# Side-chain changes in a minibinder designed against ribosomal protein eL27

The target was large ribosomal subunit protein eL27.

Target sequence: MGKFMKPGKVVLVLAGRYAGRKGVIVKNIDDGTSDRPYSHALVAGIDRYPRKVTARMGKKKVAKRSKIKSFVKVYNYNHLMPTRYSVDIPLDKTVVNKDVFRDPALKRKARREAKVKFEERYKTGKNKWFFQKLRL

Starting binder sequence: MRLRVIFRFKGMILNFIKFEDGSAIATVAFRGKVISRRLSSEQDRFRFVEELEEELFKDEPEILNRAVEAVVLGMTSKKENVEFEFDRDEN

Predicted structure:
């Protein structure tokens, strides 16, 4: 169970507000804690994906379409689906951690940290699959 | 309350059935081999992905990824009491 849930692993959310969204494991807690006695993980993910851009678009439109809305949430492993992908996006663990949920201001800062780092990675062109929403 | 999905991609056929209790059966066929598994827990899902990679998609990472995506789309669908079939996407 723990061999798939490690920091940097890309996961898909199965339940809740962000069902179908991609996220990355920030911190895995395989054996649970006293207040959450089940396997769980802190996930930073993409709520609104960047839109496709074309060579015809001006710089202003490209910049607008490249913006990302992020989320940060704790998930029971039962609500996560592992993928084979991992990403090395450097999220500041002093900003993005489980303690942020006790204070809305800390939670907003954590979401912003994830947003900034995801947008930086998106601009490099790396990890393209992570930045594409699921399609059938 | 049952959902059935058939998904096809580059020679892979995936049949996914989700039950009212949230559990599912996924059946994947590729190059003459078939794997069918009940997915009731996170352990079931982890083992399923590992088995697909080892037994069907060892050298086919794109197809493995699409199989994983298809399962998630089925698991997260809000539709009920329907059957539908998806063909190959734009790839």

All structures and all differences in binding were predicted by computation, and none was measured.

Trial 1. Scoring of E50->S, in the binder's first helix, placed its predicted binding above that of the starting design. The glutamate had formed a salt bridge with target K3 and rested against target F4, whereas serine held no lasting contact. Elsewhere, binder A70 and M75 reached target L136 and L14, respectively, and binder V71 left target M81. The new hydrophobic contacts may have outweighed the lost charge pair. This variant became the current lead.

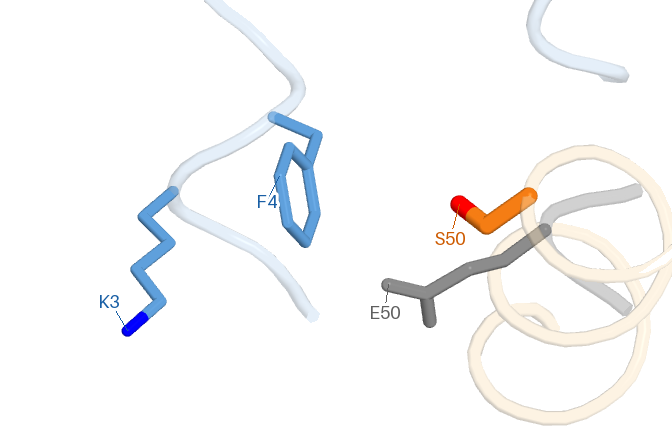
E50->S near target K3 and F4, with the old side chain in gray, the new one in orange and target residues in blue. These views use one predicted model apiece and draw its polar contacts as dashes; some don't hold up in repeat predictions, and the text doesn't count them.

Trial 2. For V72->Y, in the binder's second helix, the prediction was greatly reduced binding. Valine had sat among target L12, L14, M81 and L134, and the tyrosine variant could not be placed reliably on the target. This hydrophobic patch probably lacked room for a large ring with a polar tip.

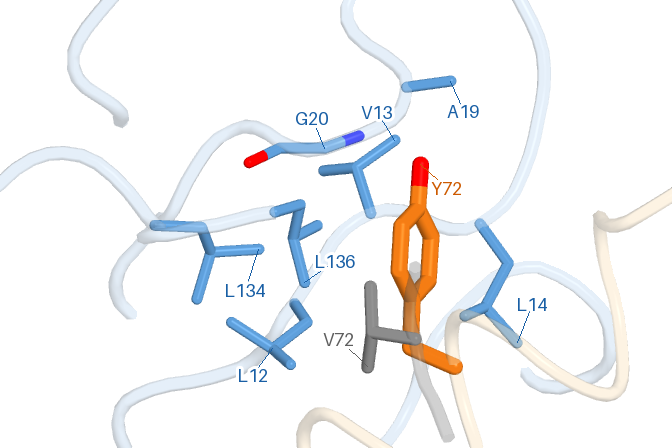
V72->Y among target residues including L12, L14, A19 and L134.

Trial 3. When it came to N65->E, in the second helix, modelled binding got worse. Glutamate kept the asparagine's hydrogen bond and packing with target W129 but gave up target Y85, and binder A70 parted from target L136. The added charge found no salt bridge, which may have left those losses uncompensated.

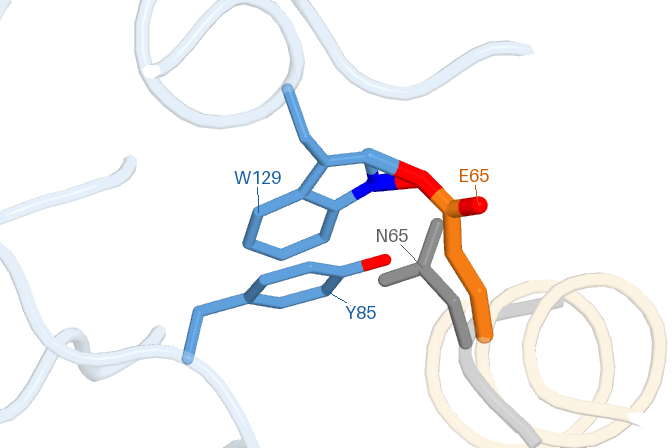
N65->E beside target Y85 and W129.

Trial 4. E69->V, also in the second helix, was predicted to be strongly unfavorable. The glutamate had hydrogen-bonded to target W129 and lain against both that ring and target L134. With valine, no dependable complex emerged. A long side chain able to accept a hydrogen bond from the indole appeared to matter here.

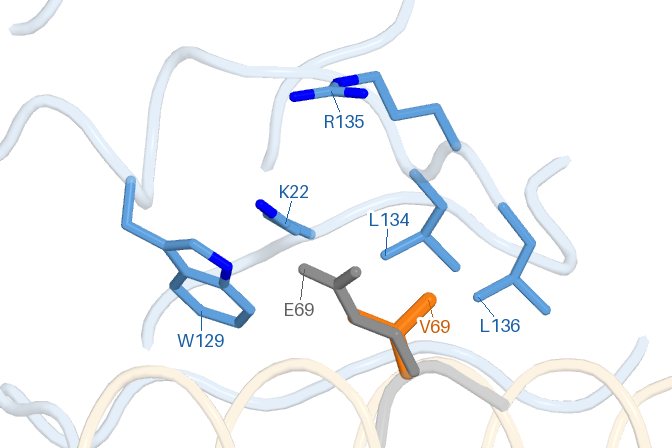
E69->V, laid onto the earlier design's pose, with target K22, W129 and L134.

Trial 5. Scoring placed S41->D + E42->Q + N65->F + L73->A below the current lead in predicted binding. Binder loop residue 41 lost its faint contact with target N78, and residue 42, in the first helix, exchanged target Y77 and N78 for M1 and a hydrogen bond to the L80 backbone. In the second helix, F65 lay against target R84 and Y85 without the asparagine's hydrogen bond to W129, while A73 still reached target L136. Binder R45, V68 and A70 also lost contacts. No single change could be blamed, and none was kept.

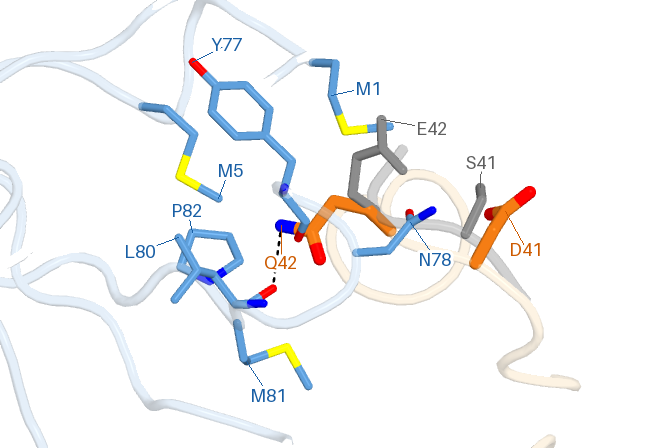
E42->Q and S41->D with target residues including M1, Y77, N78 and L80.

Trial 6. For E53->V, in the first helix, the computed result was a steep fall in binding. The glutamate had made a salt bridge with target R84, and the variant had no trustworthy bound arrangement. Valine, short and uncharged, could not replace that pairing, which probably mattered more than the one given up at binder position 50.

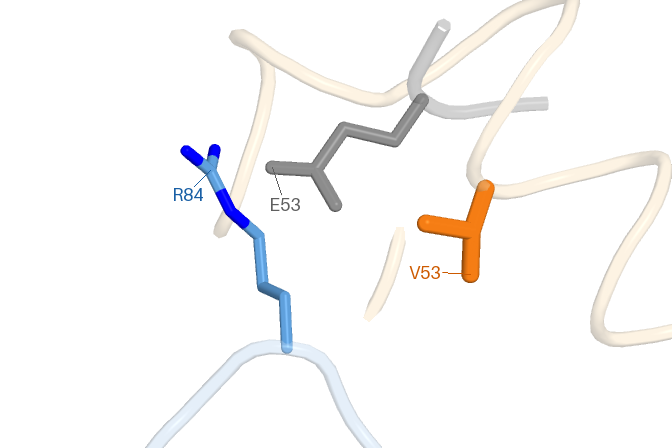
E53->V opposite target R84.

Trial 7. With V68->I, in the second helix, predicted binding got better. Valine had touched target M81, and isoleucine kept that contact while extending to T83. Binder N65 gained a hydrogen bond to the target R84 backbone, and binder E69 gained a salt bridge with target K22 while leaving L134. Binder R45 traded a hydrogen bond to the target L80 backbone for one to N78. The extra carbon plausibly filled spare room and settled the helix. The variant became the current lead, carrying S50 and I68.

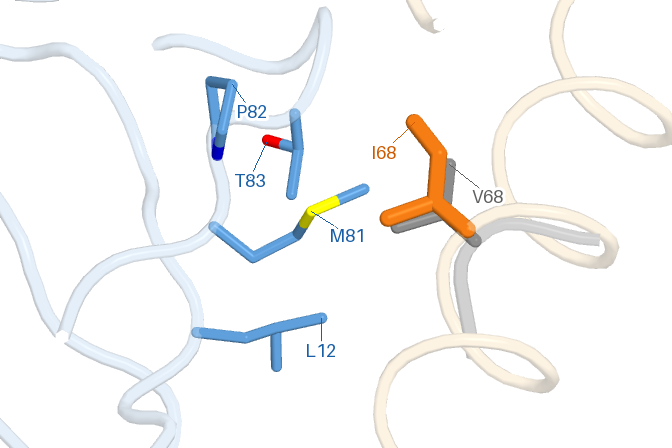
V68->I with target L12, M81, P82 and T83.

Trial 8. E42->N was computed to be unfavorable. Like glutamate, asparagine lay against target Y77, but it hydrogen-bonded to the backbone of target Y77 and L80 instead of N78. Binder R45 switched a hydrogen bond from target N78 back to L80, binder F7 and F46 lost target L136 and Y77, respectively, and binder E69 and V71 gained packing. These mixed exchanges did not clearly explain the decline.

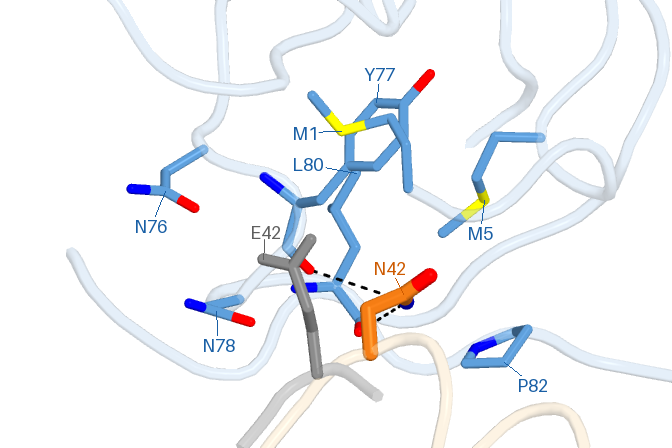
E42->N near target residues including Y77, N78 and L80.

Trial 9. Scoring of V49->W + N65->Y + T76->E + F86->L put expected binding far below that of the current lead. In the binder's helices, V49 had met target F4 and R84, N65 had met target R84 and Y85, and T76 had met target L14 and A19. Binder F86, in the fifth strand, had covered target L136. The variant yielded no convincing complex. Crowding by the new rings or a charge beside nonpolar target L14 could have been responsible, but the effects were not separated.

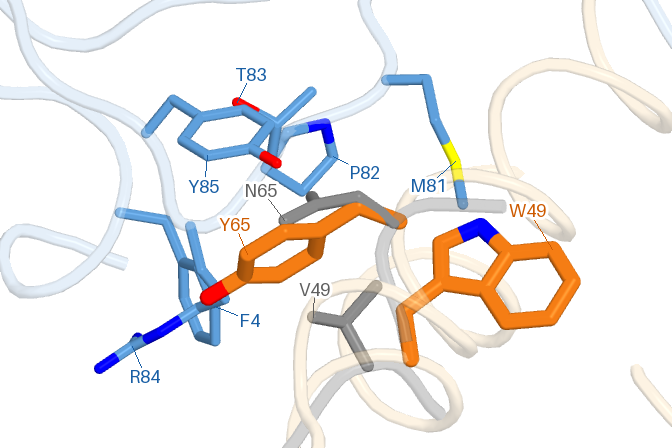
N65->Y and V49->W, laid onto the earlier design's pose, with target F4, M81, R84 and Y85.

Trial 10. For E53->Q + I68->M + E69->V + V72->F, the prediction was much weaker binding. The original residues had supplied salt bridges to target R84 and K22, a hydrogen bond to W129 and packing around L12, L14 and M81. The variant's position on the target was left uncertain. E69->V had been very damaging alone, and the neutral residue at 53 and the ring at 72 echoed earlier setbacks, so little could be concluded about methionine at 68.

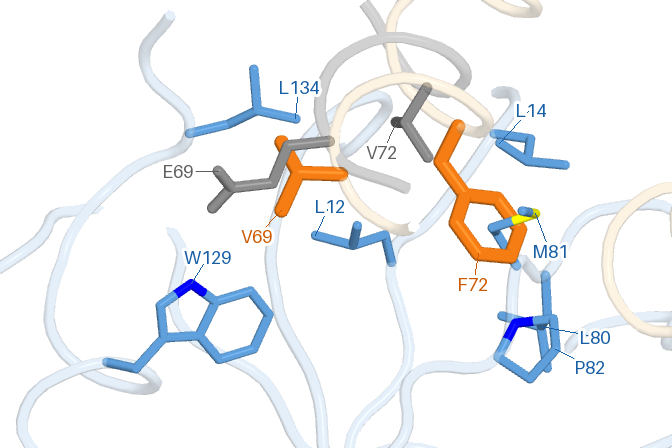
V72->F and E69->V, laid onto the earlier design's pose, with target L12, L14, M81, W129 and L134.

Trial 11. When it came to R88->L, in the binder's C-terminal loop, modelled binding got much worse. Arginine had hydrogen-bonded to the backbone of target L136, while leucine found no stable partner. Binder A70 also lost target L136, although binder E69 regained L134. In this pose, the arginine may have helped tether the end of the target chain.

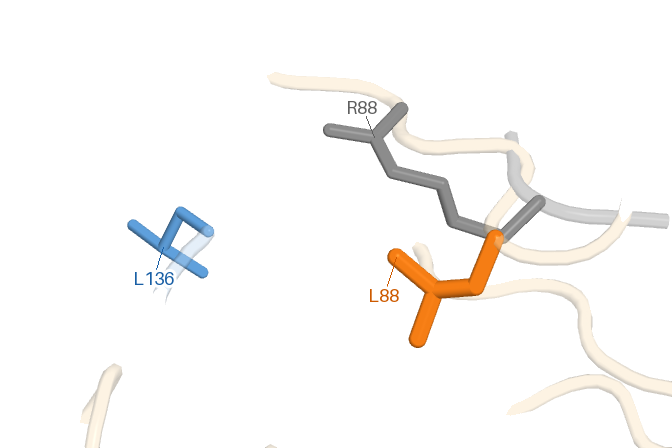
R88->L near target L136.

Trial 12. S50->E, a return to the starting residue, was unfavorable in the prediction. Serine had only grazed target K3 and F4. Glutamate leaned on F4 without recovering the salt bridge to K3. Binder E69 lost its pairing with target K22 while regaining L134, and binder A70 left target L136. As in the first trial, position 50 seemed to act through contacts elsewhere, and serine was retained.

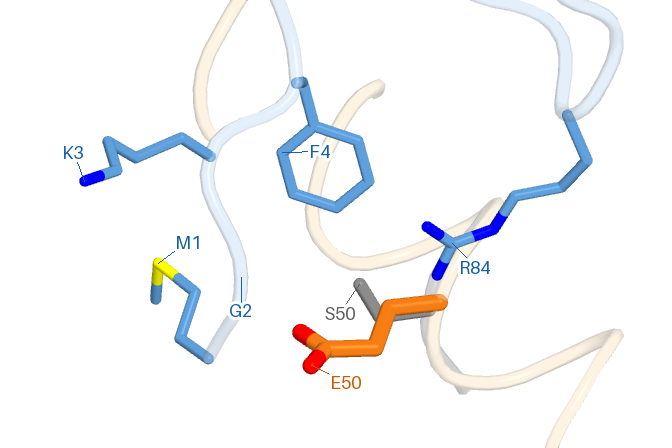
S50->E with target M1, G2, K3, F4 and R84.

Trial 13. Scoring placed F46->L, in the first helix, far below the current lead in predicted binding. The phenyl ring had spanned target M1, F4, M5, Y77 and P82, of which leucine reached only F4 and P82. Other losses included the hydrogen bond from binder E42 to the target N78 backbone and the salt bridge from binder E69 to target K22. This broad surface apparently needed the ring's area as well as its hydrophobicity.

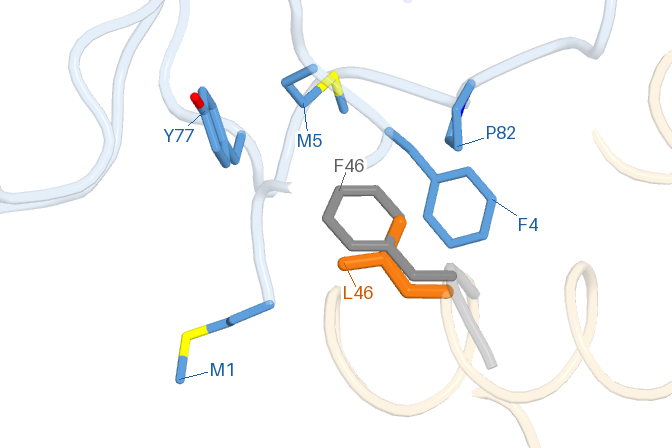
F46->L among target M1, F4, M5, Y77 and P82.

Trial 14. For E42->N + R45->V + F86->I + R88->L, the prediction was enhanced binding. In the first helix, R45 had hydrogen-bonded to target Y77 and N78 and lain along L14 and M81, whereas valine touched only M81. The binder shifted on the target. Its N42 now met target L14 and bonded to the N78 backbone, and its F46 left target F4 and M5 for L14 and N78. Binder I86 kept the contact with target L136, joined by binder V5, while L88 lost the arginine's hydrogen bond and merely brushed target L134. Since E42->N and R88->L had each hurt alone, their effects probably depended on the accompanying changes and the new pose. The whole set passed into the current lead.

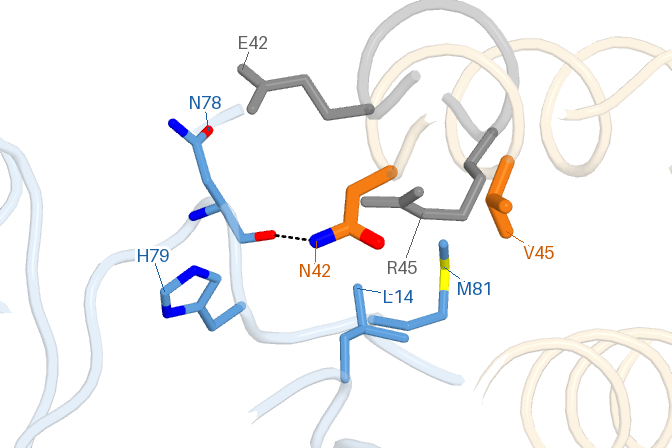
R45->V and E42->N, with the old binder laid onto the new pose, beside target L14, N78, H79 and M81.

Trial 15. With F84->I, in the fifth strand, predicted binding stayed about where it was. Both side chains rested on target L136, suggesting that this contact did not require a ring. Binder L73 and I86 gained target G20 and L134, respectively, while binder F7 lost target L136 and binder R66 approached the like charge of target K22. The change was not carried forward.

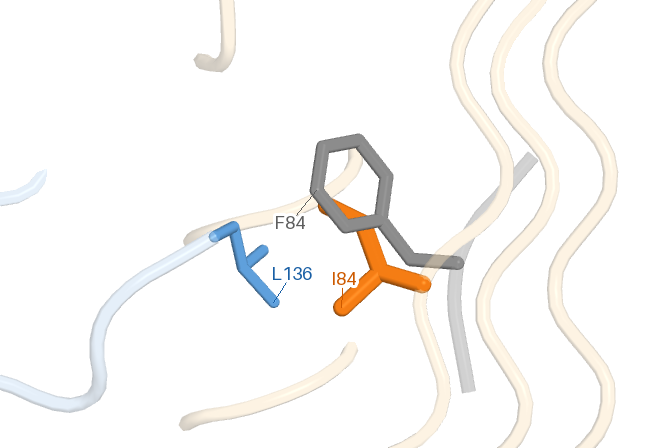
F84->I beside target L136.

Trial 16. A70->V, in the second helix, was computed to be favorable. Alanine had just skimmed target L134, and valine lightly touched both L134 and L136. Binder L73 gained target G20, and binder F7 lost target L136. Fuller coverage of the target's hydrophobic tail may have helped, though such faint contacts gave only a weak explanation. The change was kept.

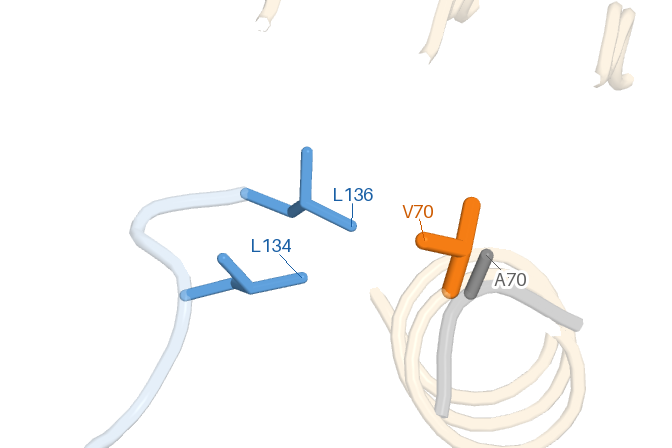
A70->V with target L134 and L136.

The best design overall carried E42->N + R45->V + E50->S + V68->I + A70->V + F86->I + R88->L. It ranked far above the start in predicted binding, and its interface was modelled with confidence.

Final binder sequence: MRLRVIFRFKGMILNFIKFEDGSAIATVAFRGKVISRRLSSNQDVFRFVSELEEELFKDEPEILNRAIEVVVLGMTSKKENVEFEIDLDEN

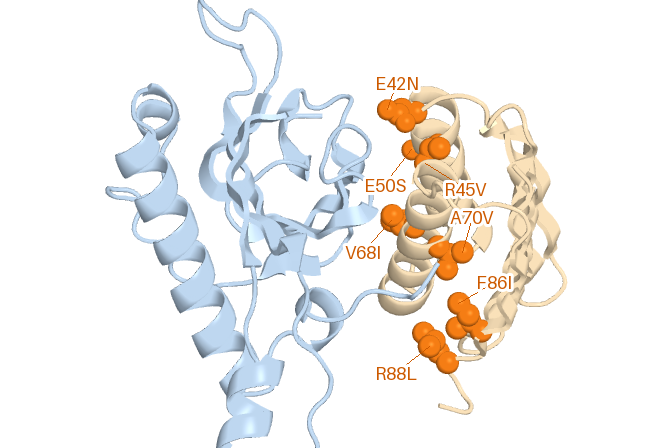
The whole final complex, with the target in pale blue, the binder in pale orange and side chains that differ from the start as orange spheres.

The predictions favored a closely fitted hydrophobic center over target L12, L14 and M81. Binder I68 and V72 supplied branched aliphatic side chains there, flanked by V45, V49 and T76, and F46 supplied an aromatic ring that leucine could not replace in the earlier pose. A second nonpolar group, binder V5, F7, L73, F84, I86 and L88, covered target L134 and L136. Isoleucine served about as well as phenylalanine at binder position 84, and valine was preferred to alanine at 70.

Around that center, the predictions favored glutamate at binder position 53 for target R84, glutamate at 69 for target K22 and W129, and asparagine at 65 beside target R84 and Y85. They argued against tyrosine at binder position 72, valine at 53 or 69, and glutamate at 50 or 65. Binder N42 and L88 were favored only as a set with V45 and I86, in the shifted pose, and either one introduced alone lowered predicted binding.